The target was the bacterial demethylmenaquinone methyltransferase / 2-methoxy-6-polyprenyl-1,4-benzoquinol methylase.

Target sequence: MASTEKIQADFDRLAVLSTEEWNHNDYYHSFLLKHVPAQCDQALDIGCGTGGFSRLLAQRAQHVLALDLSPQMICLAQERSRRFSHLEYQTADVLKYELPTTHFDCVVSIATLHHLPFAEMLSRMKEALKVGGTLLVLDLFRAESLSDFLWSIPAFPWNLALRLWKQHRLRPPHEVRQAWAEHGRTDVYLTLAQVRQSCKKVLPGAHITRHLLWRYSIVWTKPT

Starting minibinder: MSYADFIEEAARRGDPVSRWLVIYLSRDLIFMREAGLNSDDYPPGVTDEDIERIREALREALR

The predicted pose of the binder on its target:
């Protein structure tokens, strides 16, 4: 697992270099948004980046707290979110952040938990939720089964099609590509089986879905 | 089982479907790695060592 300092430095570099506002995680925003409670007072976004999903949450929730390790990402998020007075950003290491217990109606993490201790973070997200609150995760998984590998067949052309459609190029500028390559070398990913096993223990009854583009989602409602 | 394990096994089988899988998946993986795509746009957990194994399997499949 990469160190907190490396993860922070990687994303600070990406924030400074980035000219793109859309990435492949954003493709799943509508799926995640369907599971946000209709009556949502307090929402938490862990690893908010430049605030893309936080702004969508702010359209439904009375208050949004958005955390990211990268001060540069938070700076961009605040710039892009000026019209949302009830959306609060904080630079934070979520492992050290004191999350209020039984406080949020919705807790979301997108493409962040693969940098963190998975079971520990799921437990902390669970403890922060109110009864009846919703836990949402979208993240990447490492393929290990035949089914996982065969799903890559349509994933490659769809990945490229989205890149051309949403980013208007086949490849990012050189410095962006290099920064992502250096970031990704130290990432460790769970298999889908490992995700399911952790969720069975920590989030009994969670709905885990495999998505195209090497991603999974977790949807969990905290029981009474 | 890794991507490299899967591709190497398909290369050993050598039947037409397996050969197609080796060529298709290997070309796409190598292209995405060499293009420097985002780690989020790339099959997670494929290492530099895995890519070298995949290159060799592709060479064999194209022979």

All structures and binding changes described here were computed, and none was checked by experiment.

The first mutant, N38->D, altered a binder loop residue that rested against the target's W180. It was predicted to be neutral, so the starting design remained the running best. Aspartate kept the contact and added a hydrogen bond to W180, but that bond may only have repaid the cost of partly shielding a charge from water.

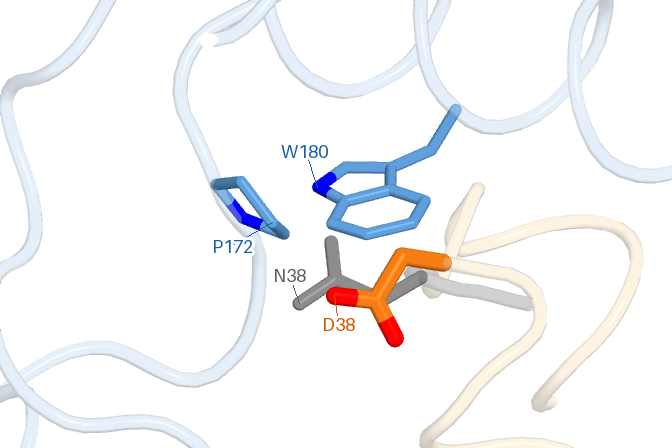
N38->D, with the old side chain in gray, the new one in orange, and the target's P172 and W180 in blue. Dashes in these pictures mark polar contacts in a single prediction; the text counts only contacts that most of the models share.

S39->R + P44->W changed the same loop, where S39 only grazed the target and P44 nestled among target residues L140, F141, Y189 and W214. The calculation disfavored the pair. Arginine reached the target's W180, but tryptophan kept only W214 of proline's partners, and the loop lost hydrogen bonds to the target's N25 and N159. The bulkier residues probably unsettled the loop.

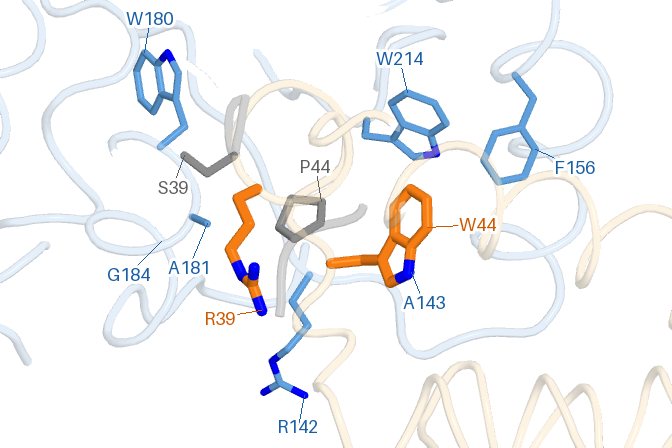
S39->R + P44->W near target residues F156, W180 and W214.

In the binder's first helix, Y3->H replaced a tyrosine that lay against the target's A143, F149 and S152 and hydrogen-bonded to S152 and W214. The result was a predicted loss. Histidine retained only the F149 contact, likely because its shorter side chain could not reach as far as the tyrosine hydroxyl.

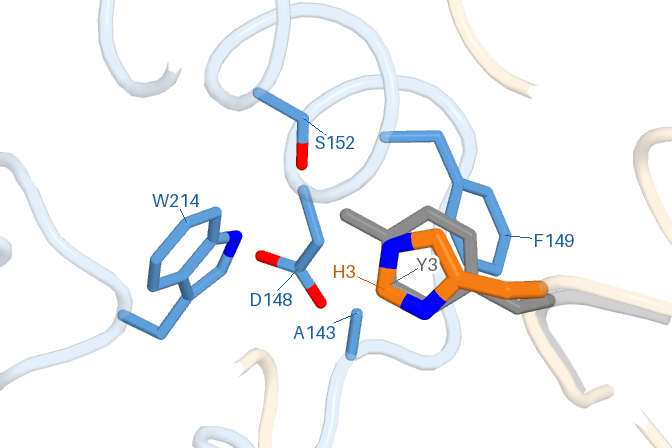
Y3->H with the target's A143, F149, S152 and W214.

N38->Y + P43->Y put aromatic rings in the binder loop, where N38 had touched the target's W180 and P43 its F156 and W214. By the model, this mutant was less likely to bind. Y38 met target A181 instead of W180, and Y43 traded F156 for target S152. The binder's L25 and L29 also came away from F156, suggesting that the disturbance spread into the second helix.

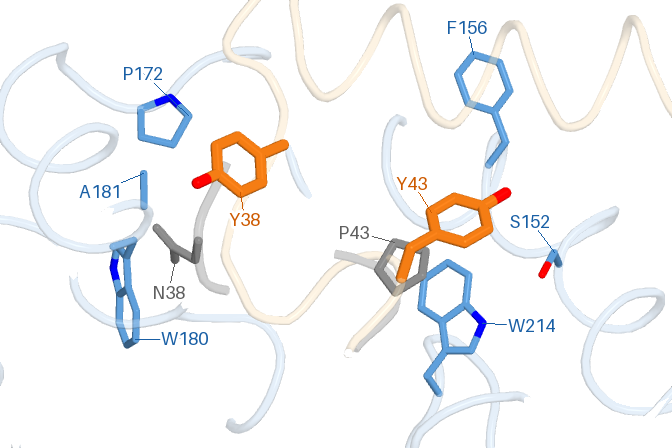
N38->Y + P43->Y among target residues S152, F156, W180, A181 and W214.

S2->M + Y3->S changed the binder's S2, which merely brushed the target's F149, and the neighboring tyrosine that bridged target S152 and W214. The combination was predicted to be strongly deleterious. The model could not place this binder reliably, so no new contacts could be read. Losing the tyrosine was a plausible cause, given Y3->H, although the methionine may have contributed.

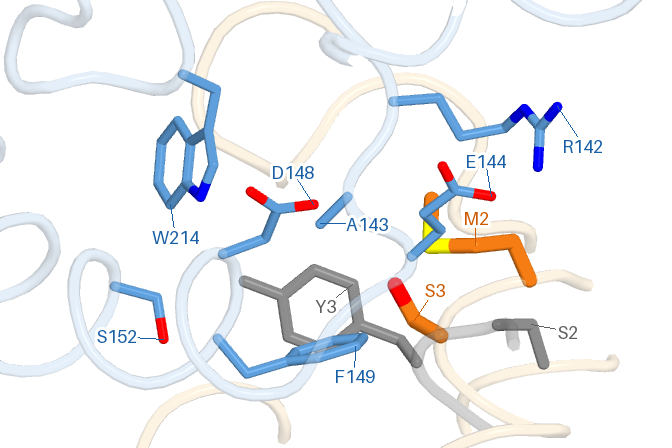
S2->M + Y3->S with the target's A143, F149, S152 and W214.

Back in the binder loop, D40->P removed an aspartate that touched the target's L140 and hydrogen-bonded to its N25 and, through the backbone, its R215. This was a predicted gain, and the mutant became the running best. Proline gave up N25 and L140, kept the R215 bond and settled against target W180. Nearby, the binder's N38 reached target A181, and its S39 hydrogen-bonded to target Y189. Proline probably helped by restraining the loop while offering a nonpolar ring to the tryptophan.

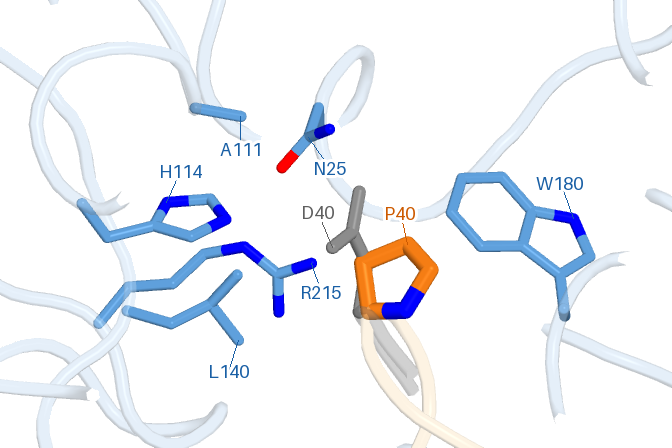
D40->P surrounded by the target's N25, L140, W180 and R215.

On that background, P43->M exchanged the binder proline lying against the target's F156 and W214. The calculation disfavored it. Methionine touched the same aromatic residues, but the recently gained contacts with target A181 and Y189 disappeared. Proline's value here may have lain in shaping the loop, which a flexible residue would do less well.

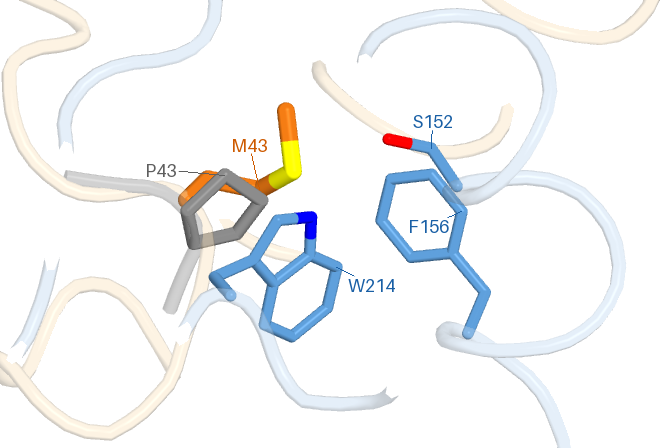
P43->M beside target residues S152, F156 and W214.

M1->R + P44->F altered the binder's first residue, which leaned on target F149, and the proline seated among target L140, F141, Y189 and W214. A large predicted loss followed. Arginine still reached F149, whereas phenylalanine made only glancing contacts, and binder S39 lost its hydrogen bond to Y189. The larger ring apparently did not fit proline's seat, though a charge beside F149 could also have been costly.

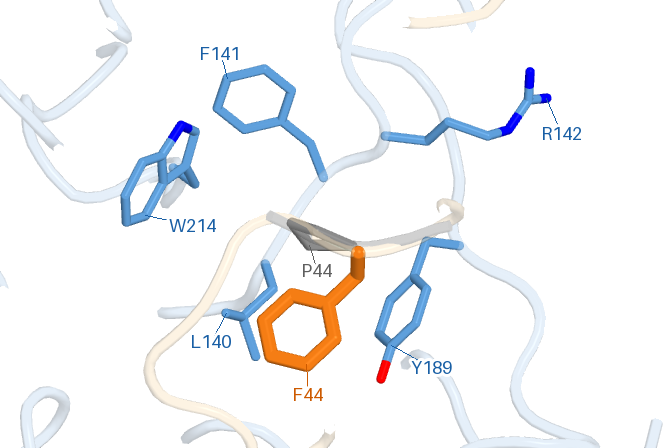
P44->F with the target's L140, F141, Y189 and W214.

P44->W then appeared alone, replacing that same proline in its largely aromatic surroundings. It was predicted to be deleterious. Tryptophan held on to the target's L140 and Y189 but not F141 or W214, and the loop's hydrogen bonds to target Y189 and N159 were lost. With no second replacement involved, this suggested that a compact shape mattered more here than extra hydrophobic surface.

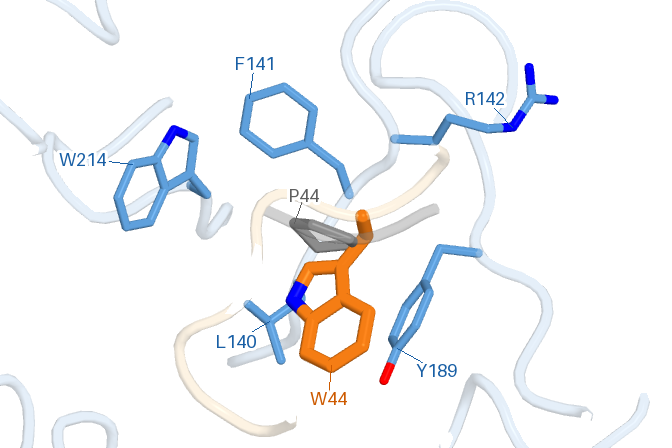
P44->W among target residues L140, F141, Y189 and W214.

N38->Y + Y42->F changed the binder's N38, by now touching target W180 and A181, and its Y42, which only skimmed target W214. The model made this mutant more likely to bind, and both replacements were carried forward. Each new residue kept its predecessor's partners, while binder P40 gained contact with target L140. Tyrosine may have offered W180 a broader face, but the credit could not be divided, and N38->Y had earlier been part of a disfavored pair.

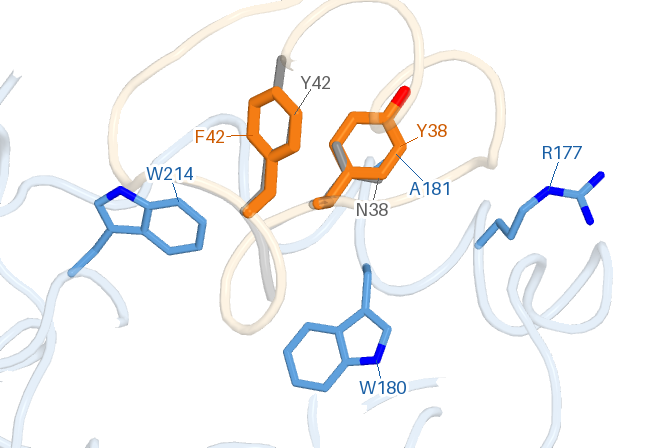
N38->Y + Y42->F near the target's W180, A181 and W214.

M32->Q + P40->W replaced a methionine in the binder's second helix that touched target F156, along with the loop proline resting on target L140 and W180. The calculation strongly disfavored this mutant. Both positions kept their partners, with glutamine adding a hydrogen bond to target R163 and tryptophan reaching target N23. However, binder D41 lost its salt bridge to R163, and binder Y38 left W180. The new contacts seemingly displaced more valuable ones.

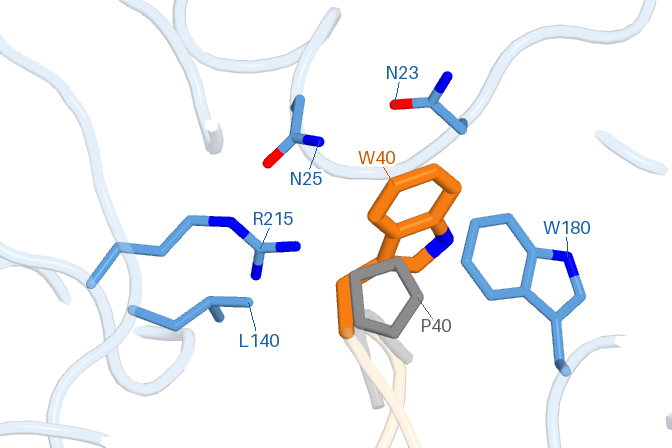
P40->W with target residues N23, L140, W180 and R215.

Also in the binder's second helix, D28->N + A35->L changed an aspartate lying against the target's F156 and an alanine that scarcely reached its L170, R171, P172 and R177. The pair was predicted to be beneficial and joined the running best. Asparagine stayed on F156, and leucine made contact with L170. Removing a charge beside an aromatic ring and extending a hydrophobic side chain toward another were both plausible reasons, but neither was tested alone.

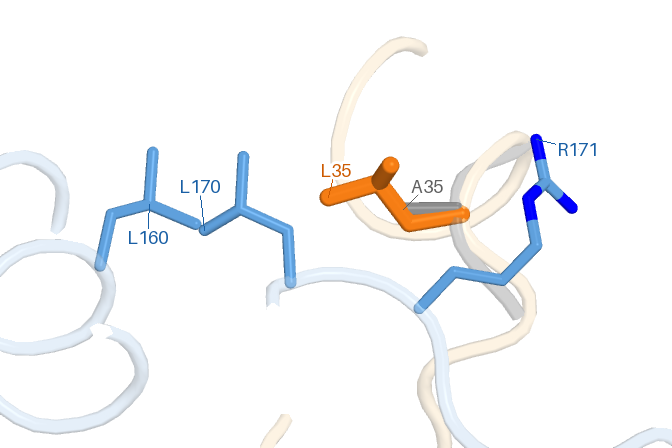
A35->L beside the target's L160, L170 and R171.

N28->Q + L29->M lengthened adjacent binder side chains that both touched the target's F156. The model saw essentially no change, and the running best stood. Both stayed on F156 and binder L25 joined them, while binder D41 no longer pressed against target H24. This patch appeared to tolerate longer side chains without rewarding them.

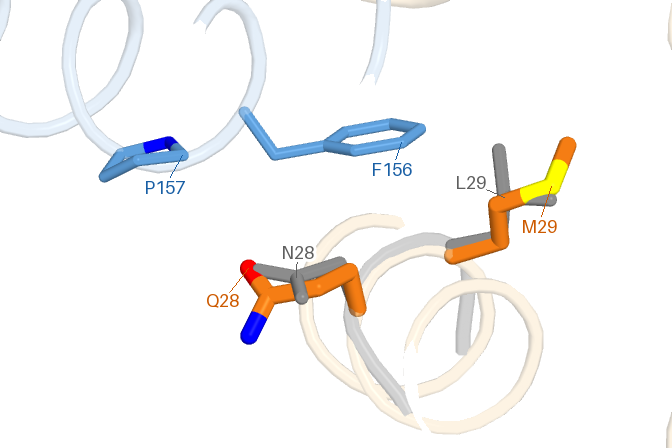
N28->Q + L29->M next to target residues F156 and P157.

F6->G + P43->W removed a ring in the binder's first helix that covered target L146 and F149, and replaced the proline on target F156 and W214. By the model, the mutant was far less likely to bind. Glycine left almost no contact. Tryptophan kept W214 and hydrogen-bonded to the backbone of target F141 but lost F156, and the binder's Y3, P40 and P44 each lost some packing. A stripped hydrophobic patch and a crowded loop could both have contributed.

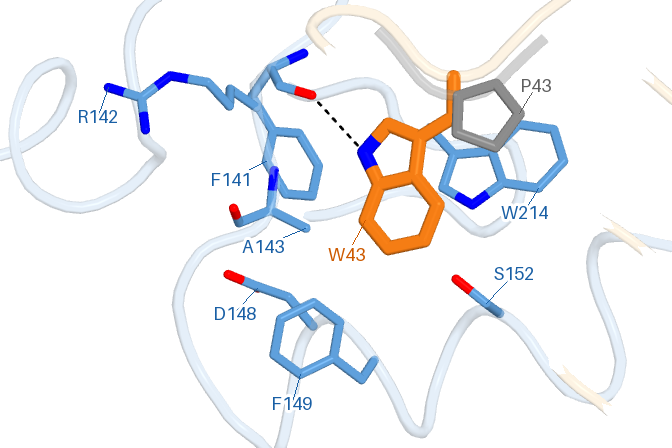
P43->W with the target's F141, F149, S152 and W214.

L29->I + Y38->W altered the binder leucine on target F156 and the tyrosine on target W180 and A181. The pair was predicted to be neutral and was not kept. Isoleucine stayed on F156, and tryptophan extended its reach to target G184 and R185. Binder D48 gained a salt bridge to R185, while binder D41 lost its backbone hydrogen bond to target N159, so gains and losses may have canceled.

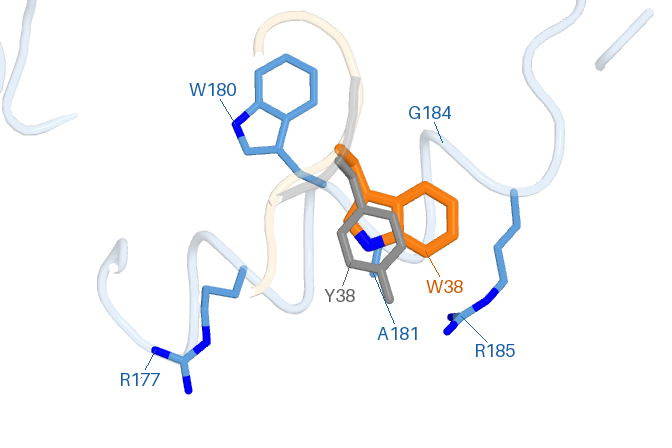
Y38->W near target residues W180, A181, G184 and R185.

The best design overall carried D28->N + A35->L + N38->Y + D40->P + Y42->F. By the model, it was far more likely to bind than the start, and its interface was predicted with confidence.

Final sequence: MSYADFIEEAARRGDPVSRWLVIYLSRNLIFMRELGLYSPDFPPGVTDEDIERIREALREALR

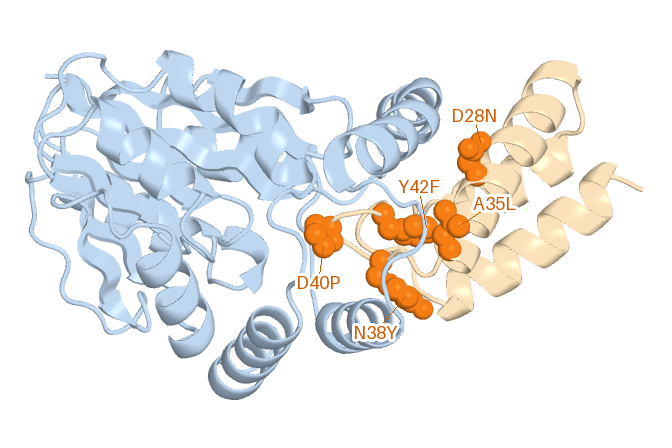
The final complex, with the target in pale blue, the binder in pale orange, and side chains that differ from the start as orange spheres.

Against this target, the predictions favored helices that covered hydrophobic surface and a closely fitted, proline-rich loop. In the binder's first helix, that meant aromatic residues: Y3 to hydrogen-bond with target S152 and W214, and F6 to cover target L146 and F149. In the second, the favored design set uncharged residues at 28, 29 and 32 against target F156, with some latitude at 28 and 29, and a leucine at 35 against target L170.

In the binder loop, the predictions preferred proline at 40, 43 and 44, facing the target's L140, W180 and W214, and accepted tyrosine or tryptophan at 38. The best design also preserved the hydrogen bond from binder S39 to target Y189 and the salt bridge from binder D41 to target R163. The changes to avoid were shrinking the first helix's aromatic residues and putting larger side chains in place of the loop prolines, since every mutant that did either was disfavored by the calculation, even when it made new contacts.